The target is a bacterial TfoX N-terminal domain-containing protein.

Target sequence: MSRQFADHICDVLSPLGPVTARAMFGGFGIYLDGLMFGLIAWDTLFLKADDGNRAMFEDAGAARFKPWEDRPMTMPYWEVPADVLEDGAQLCAWGRAAFDAALRTRKPKSKRTGKGRR

Starting nanobody, numbered sequentially along the chain: QVQLQESGGGLVMTGGSLRLSCAVSGRTFSIFAVAWFRQAPGKEREFVSGMSWVLGGTYSADSVKDRFTISRDKTKNTVYLQMNSLKPEDTAVYYCAAFEDIERPGMTEAGVYDYWGQGTQVTVSS

In silico complex, binder last:
């Protein structure tokens, strides 16, 4: 099932470090060092991109993750091409680029006063 | 800036049903997920059921997955918890909660959730 796919992805990406999958409502987040750099939804792997690695997805004609959402949510995750997914060395290269994108776009946790209570 | 308001709690006999509602207002387009938690007297707040507004999936704790169903009315920004076959151990204050950041781990942990309602009491009598 999806857990088995998530475990496989983590195994293939293990050269990057202790990559883990964490369940979420309808998918899995793929993490390294506390940063999410991958997303699994419906047995499809998406990897994070920013200006530094977006071209590799665009050049491959990969689709951006677009759930049937109620706008205007925009998510910087792109579908991994099948030939990349099937080649462990390529997947690791794309995964490292995605993790680097996560590092570049990391948002510091801000403290909010209370939990929006008033 | 998100506000949550629960309703639909009350007293019900064992085996009965209730439907809780959570009205979500404010910057609702930024929400990744909405979930229900509950807290019984003398116990820790525990995850009950949740859903993603982005991914479309749901997840319920094993103790309730066969009896409780979470759903959403997109036109009203309202999340429901349908509770069937209620048992005395379901007695608790039920809270609606939400968070925005898909990348935050621990979807069943209360600490992940940024916004909380005031809670609604559900009491199941034997």
């Amino acid at each position: 099932m999806s857990r088995q796919f998530a475990d496989h992805i983590c195994d293939v990406l293990s050269p990057l470090g202790p990559v883990t999958a964490r369940a979420m409502f309808g998918g899995f987040g793929i993490y390294l060092d506390g940063l999410m750099f991958g997303l699994i939804a419906w047995d499809t792997l998406f990897l994070k991109a920013d200006d530094g690695n977006r071209a590799m997805f665009e050049d491959a004609g990969a689709a951006r993750f677009k759930p049937w959402e109620d706008r205007p949510m925009t998510m910087p995750y792109w579908e991994v091409p099948a030939d990349v997914l099937e080649d462990g060395a390529q997947l690791c290269a794309w995964g490292r680029a995605a993790f680097d994108a996560a590092l570049r776009t990391r948002k510091p946790k801000s403290k909010r006063t209370g939990k929006g209570r008033r | 800036q998100v506000q949550l308001q629960e309703s639909g709690g009350g007293l019900v006999m064992t085996g009965g049903s209730l439907r809780l509602s959570c009205a979500v207002s404010g910057r609702t387009f930024s929400i990744f997920a909405v979930a229900w938690f509950r807290q019984a007297p003398g116990k820790e707040r525990e995850f009950v059921s949740g859903m993603s507004w982005v991914l479309g999936g749901t997840y319920s704790a094993d103790s309730v997955k066969d009896r409780f169903t979470i759903s959403r009315d997109k036109t009203k920004n309202t999340v429901y918890l349908q509770m069937n076959s209620l048992k005395p151990e379901d007695t608790a204050v039920y809270y609606c909660a939400a968070f925005e950041d898909i990348e935050r781990p621990g979807m069943t942990e209360a600490g992940v959730y940024d916004y909380w309602g005031q809670g609604t009491q559900v009491t199941v009598s034997s």

All the structures and binding outcomes described here come from computation, and none has been measured.

We begin with E103D, P105Y and Y115F in CDR3. Glu103 forms a salt bridge with target Lys48, touches Met36 and hydrogen-bonds to Tyr77 and, through its backbone, Tyr31. Pro105 rests on target Arg22 and Tyr31; Tyr115 has no stable partner. Predicted affinity decreases, so the starting design remains the template, the best design so far. Tyr105 keeps proline's partners, but Asp103 loses target Met36 and Tyr31, perhaps because it is too short to reach everything.

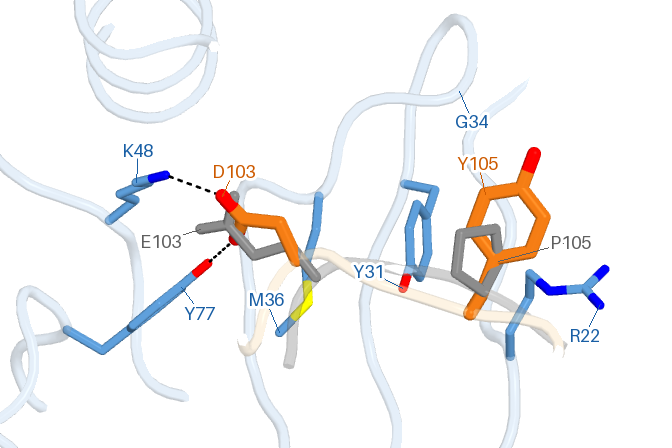
E103D and P105Y near target Arg22, Tyr31, Lys48 and Tyr77, with old side chains gray, new ones orange and target residues blue. These views use one predicted model apiece and draw its polar contacts as dashes; the text follows the consensus of the predictions, so the two can differ.

The next step combines A33L, S52T, Y59L and D114P. Binder Ala33 in CDR1 and Ser52 and Tyr59 in CDR2 surround target Phe25, while Asp114 makes no lasting contact. The variant scores far below the template and has no reliable pose. Larger side chains at 33 and 52 may crowd Phe25 just as it loses an aromatic neighbor.

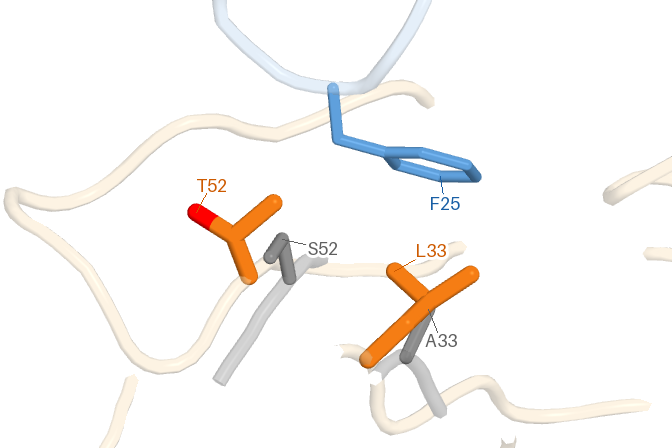
S52T and A33L beside target Phe25.

V54W, G57S, E103L and P105L alter two loops. Val54 lies against target Phe65 and Pro67, Gly57 grazes target Phe25 and Gly26, and both CDR3 residues meet target Tyr31. Computed binding goes down sharply, leaving the pose uncertain. Leucine cannot reproduce Glu103's salt bridge, which is one plausible cause among several.

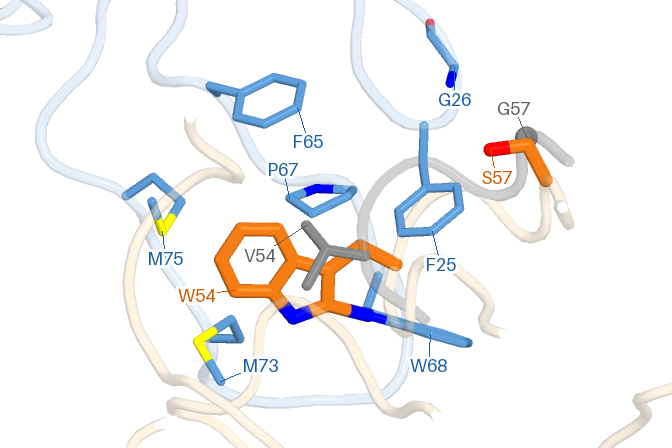
V54W and G57S with target Phe25, Gly26, Phe65 and Pro67.

Then come F29Y, W53L, E100V and M107Q. Phe29 touches target Pro72, and Met107 lies along target Ala23, Met24 and Phe25; Trp53 and Glu100 lack stable partners. Predicted affinity increases, and this becomes the template. Gln107 hydrogen-bonds to the backbone of target Phe25, the backbones of Tyr29 and Leu53 bond to target Arg71, and binder Arg72 forms a salt bridge with target Glu69. These polar links probably help, though no single mutation can take the credit.

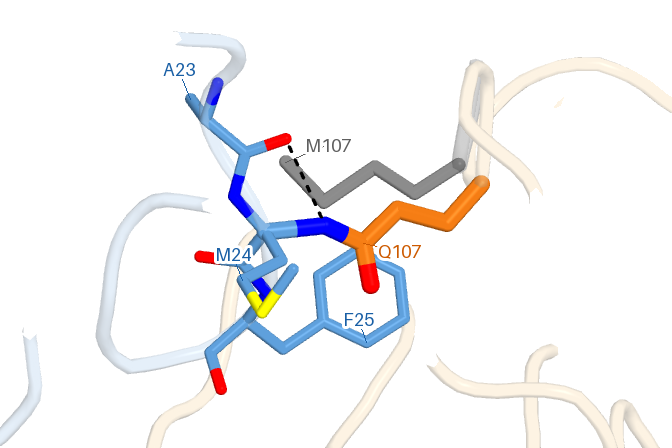
M107Q alongside target Ala23, Met24 and Phe25.

S52N, L53Y and R104Q replace a serine touching target Phe25, the leucine bonded to target Arg71 and an arginine skimming target Tyr31. Together they are predicted to weaken binding greatly. Asn52 adds a hydrogen bond to the Phe25 backbone, but Tyr53 loses the Arg71 bond and binder Ile102 leaves target Met24. The new bond apparently cannot offset the disruption.

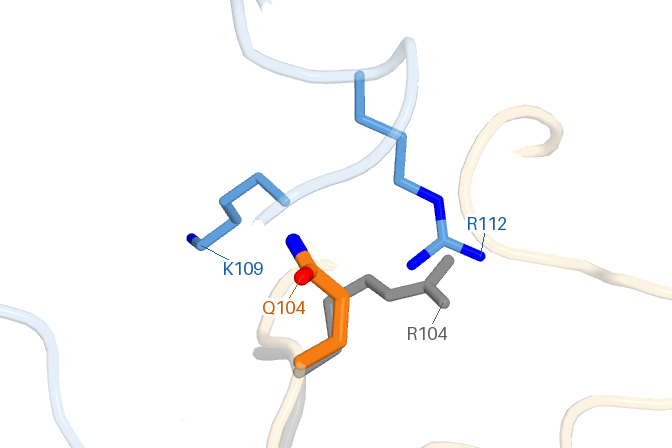
R104Q with target Lys109 and Arg112.

The following step makes L53F, L55F, G57A and T108M. Leu53 bonds to target Arg71; Leu55 nestles against target Met24, Gly26 and Phe65, its backbone bonded to Trp42. Gly57 and Thr108 brush target Phe25. Predicted affinity decreases steeply. Phe55 reaches target Ala41 and Met108 contacts target Phe25, but the Trp42 and Arg71 bonds and the Glu69 salt bridge disappear. Extra hydrophobic bulk seems a poor exchange for them.

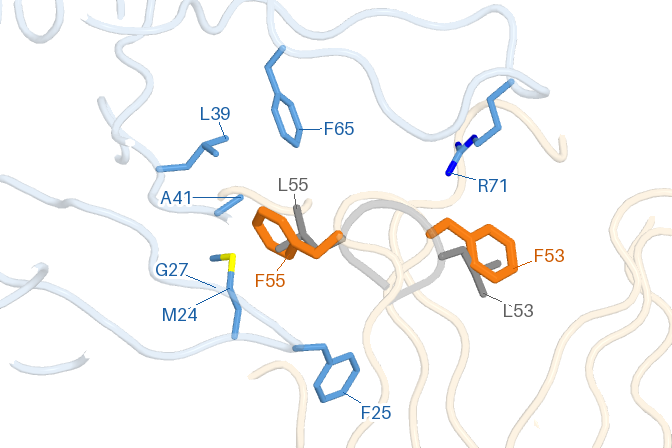
L55F and L53F among target Met24, Ala41, Phe65 and Arg71.

Next are F32G, V34I and V54I. Phe32 grazes target Met24, Val34 has no regular partner, and Val54 touches target Phe65 and Pro67 while pairing backbone to backbone with Trp68. This variant scores above the template and replaces it. Ile54 retains those contacts and adds target Arg71 and Met75; Leu53 now pairs with the backbone of target Glu69, and Leu55 reaches target Leu39. Isoleucine's extra carbon may seat CDR2 more snugly, although the CDR1 mutations could contribute.

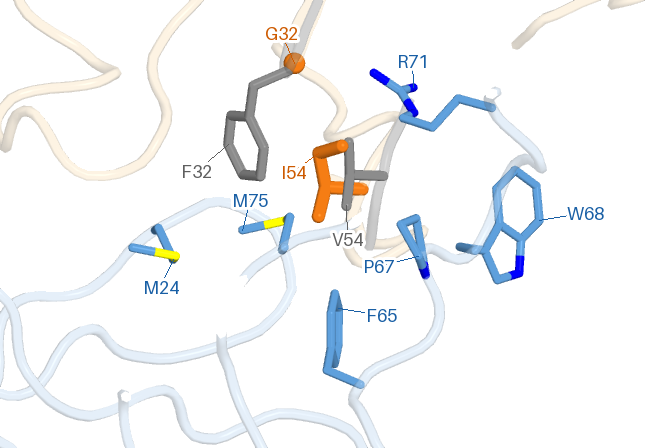
V54I and F32G with target Met24, Phe65, Pro67, Arg71 and Met75.

A33M and G57M put long side chains where Ala33 touches target Phe25 and Gly57 skims target Phe25 and Gly26. The pair is predicted to impair binding severely, and no dependable pose emerges. Every enlargement tried at either position has accompanied a large drop, suggesting little spare room.

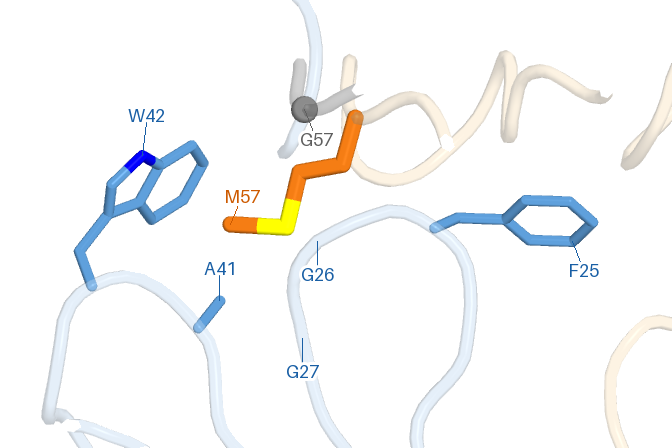
G57M near target Phe25, Gly26, Ala41 and Trp42.

Y29I, L53F, G56N and Y113H follow. Tyr29 engages target Arg71 and Pro72, Leu53 pairs with target Glu69, and Gly56 and Tyr113 lightly touch target Trp68 and Phe25, respectively. Computed binding goes down. Ile29 keeps its partners and Asn56 gains a hydrogen bond to Trp68, but Phe53 loses the backbone pairing and binder Arg72 no longer rests against Glu69. A looser hold on that target loop may be responsible.

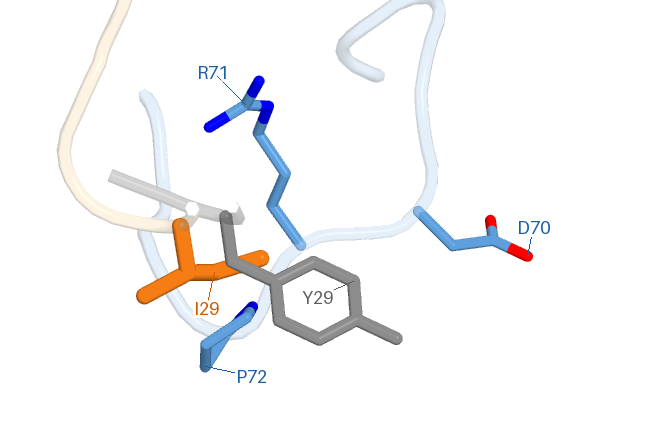
Y29I beside target Asp70, Arg71 and Pro72.

With Y29F and L55G, the ring on target Pro72 loses its hydroxyl, and the side chain lodged among target Met24, Gly26, Leu39 and Phe65 is removed. The design scores far below the template and cannot be placed confidently. Since the starting nanobody docks with Phe29, the emptied leucine site is the likelier cause.

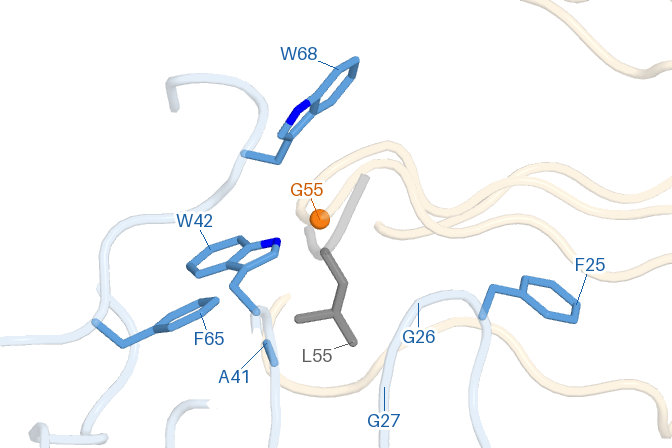
L55G, laid onto the template's pose, near target Phe25, Gly26, Trp42 and Phe65.

L55F and G56S change that same leucine and the neighboring glycine, which grazes target Trp68. A large decrease in predicted affinity follows. Ser56 rests against Trp68, but Phe55 loses target Gly26 and the Trp42 bond, Leu53 leaves target Glu69, and Ile54 leaves target Arg71. The rigid ring probably shifts CDR2 out of position.

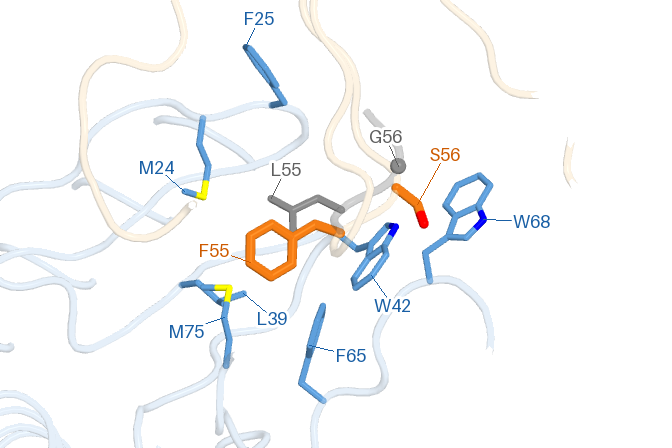
L55F and G56S among target Met24, Leu39, Trp42, Phe65 and Trp68.

Another step pairs L55F with Y113F, changing the leucine against target Met24 and Phe65 and a tyrosine at the edge of target Phe25. Computed binding goes far down, with no trustworthy pose. Y113F only removes a peripheral hydroxyl, so suspicion falls mainly on Phe55.

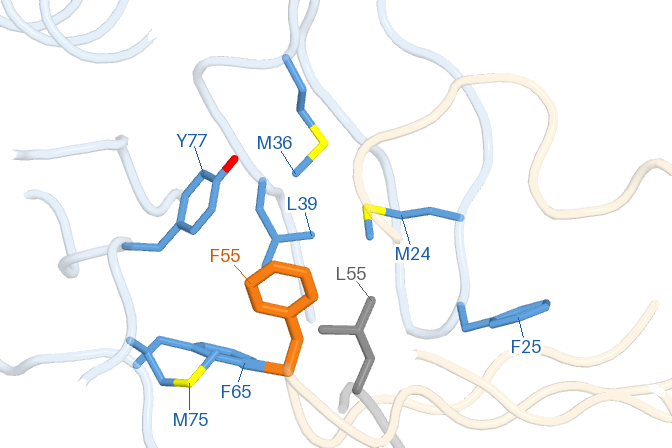
L55F with target Met24, Phe25, Leu39 and Phe65.

L53M, Y59F and Y115N replace the leucine paired with target Glu69, a tyrosine against target Phe25 and another tyrosine with no consistent partner. Predicted affinity decreases. Phe59 still touches Phe25, but Met53 trades Glu69 for a backbone bond to target Arg71, which Ile54 no longer touches. Leucine's branched shape may hold CDR2 against this loop better than flexible methionine does.

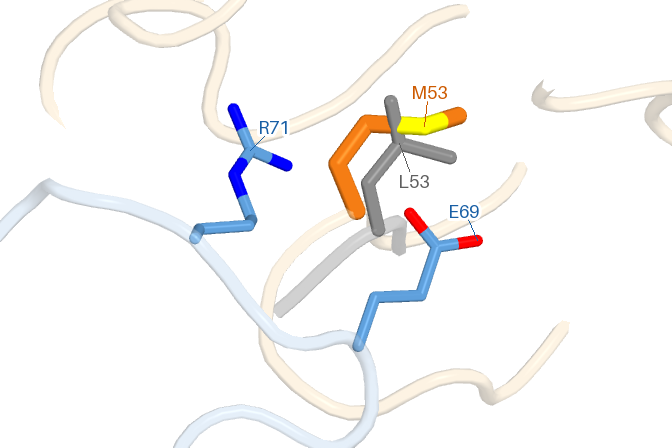
L53M beside target Glu69 and Arg71.

Now consider L53Y, I102M, Q107Y and Y113K. Leu53 holds target Glu69, Ile102 touches target Met75, Gln107 engages target Met24 and Phe25, and Tyr113 brushes the latter. These mutations are predicted to weaken binding substantially. The pose is too uncertain to read, but tyrosine is unlikely to reproduce Gln107's bond to the target backbone.

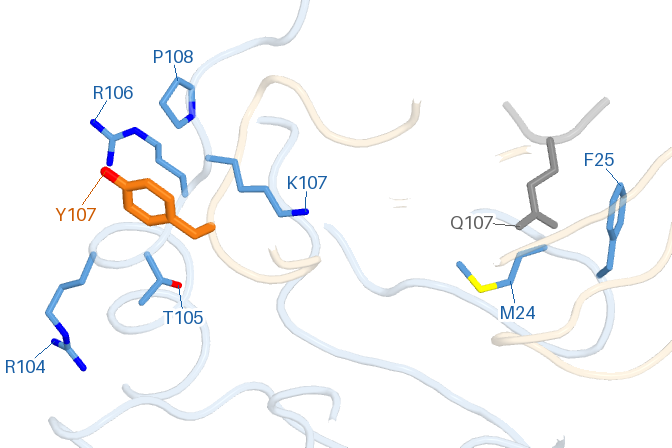
Q107Y, laid onto the template's pose, with target Met24, Phe25 and Arg104 through Pro108.

Y29P, I31T and I34T all fall in CDR1. The backbones of Tyr29 and Ile31 bond to target Arg71, Tyr29 also touches target Pro72, and Ile34 grazes target Phe25. The variant scores below the template. Both Arg71 bonds vanish, Pro29 only skims target Met73, and neither threonine finds a lasting partner. Proline's constrained backbone, or the loss of two hydrophobic side chains, may reshape the loop.

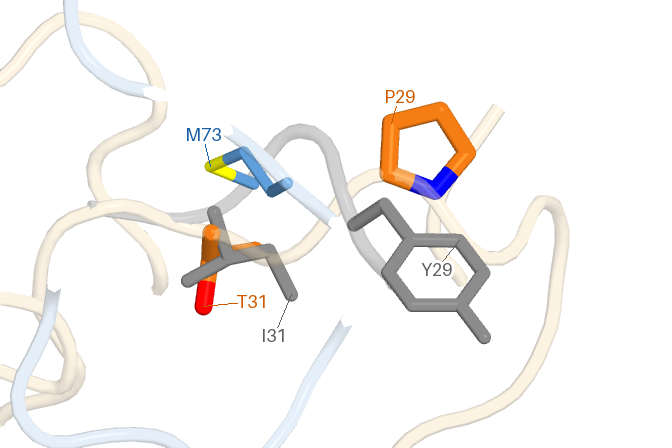
Y29P and I31T near target Met73, with the old binder laid onto the new pose.

Y29F, I54V, L55F and Q107S span all three loops. Tyr29 meets target Arg71 and Pro72, Ile54 and Leu55 share target Phe65, and Gln107 bonds to the backbone of target Phe25. Computed binding goes down steeply, and the binder cannot be placed reliably. Serine may be too short for glutamine's bond, and every variant carrying Phe55 has fallen far.

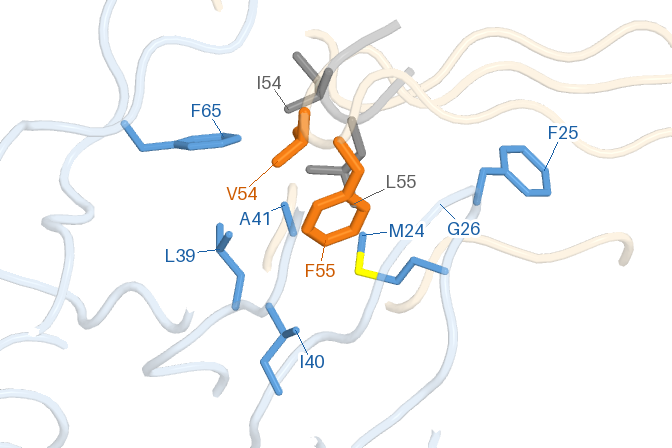
L55F and I54V among target Met24, Phe25, Leu39 and Phe65.

F99Q and E109T change two CDR3 residues, neither in steady contact with the target. The pair is predicted to improve binding and is carried into the template. The new residues also lack stable partners; the only added contact is a hydrogen bond from framework Lys74 to the backbone of target Asp70. The contacts do not explain how these mutations help.

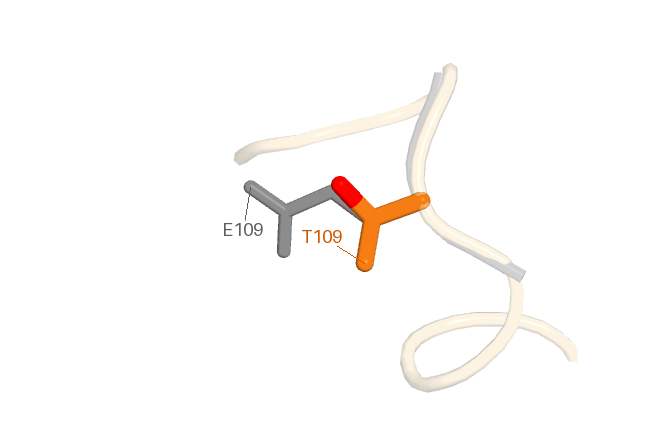
E109T, with no target residue close enough to be drawn.

In the step with I31L, L53G and G56S, the outgoing Ile31 bonds through its backbone to target Arg71, Leu53 pairs with target Glu69, and Gly56 skims target Trp68. Predicted affinity decreases greatly. Leu31 and Gly53 lose those bonds, and Ser56 merely brushes target Gly26 and Trp42. Binder Tyr29 and Ile54 also lose their bonds to Arg71 and Trp68, respectively. Glycine at 53 may leave CDR2 too flexible to hold the target loop.

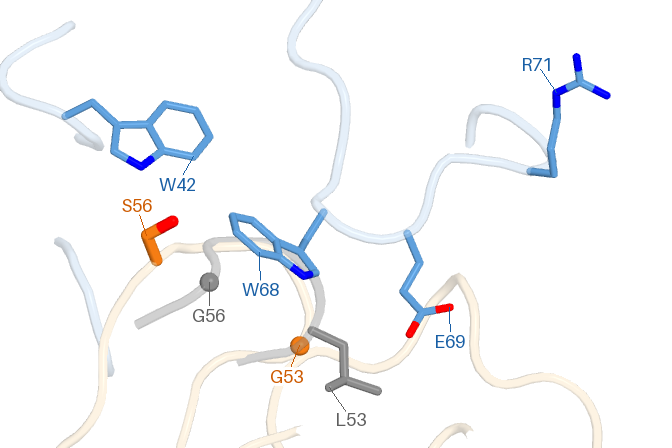
L53G and G56S near target Trp42, Trp68, Glu69 and Arg71.

The best design overall carries F29Y, F32G, V34I, W53L, V54I, F99Q, E100V, M107Q and E109T. It scores far above the starting nanobody, and its interface is confidently predicted.

Final sequence: QVQLQESGGGLVMTGGSLRLSCAVSGRTYSIGAIAWFRQAPGKEREFVSGMSLILGGTYSADSVKDRFTISRDKTKNTVYLQMNSLKPEDTAVYYCAAQVDIERPGQTTAGVYDYWGQGTQVTVSS

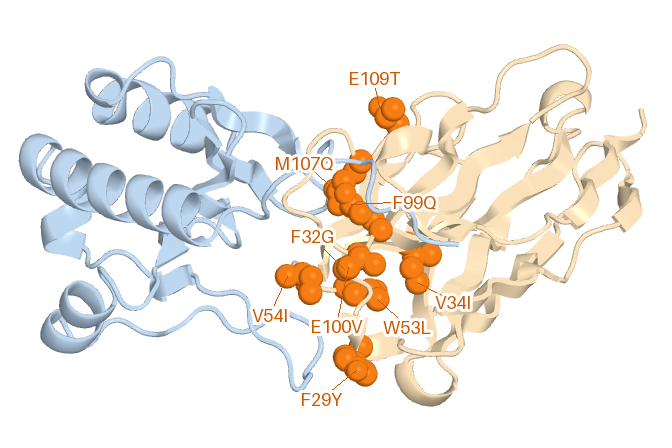
The whole final complex, with the target pale blue, the binder pale orange and side chains that differ from the start as orange spheres.

The predictions favor a binder that cups target Phe25 with small residues at 33 and 52 and aromatic rings at 47 and 59, while Gln107 bonds to its backbone. In CDR2 they favor branched aliphatic side chains: Leu53 against target Glu69, Ile54 on target Phe65 and Pro67, and Leu55 among target Met24, Gly26, Leu39 and Phe65. The target loop from Trp68 to Arg71 is held by backbone hydrogen bonds from binder positions 29, 31, 53 and 54, supported by the basic framework residues Arg72 and Lys74. In CDR3, a long acidic side chain at 103 reaches target Lys48 and Tyr77, flanked by Ile102 on target Met75 and Pro105 on target Arg22 and Tyr31.

The predictions disfavor aromatic rings or glycine at 53 and 55, added bulk at 33, 52 and 57, and a shorter or uncharged residue at 103. Since the mutations always come in groups, each of these preferences is an inference, with leucine at 53 and 55 the most often tested.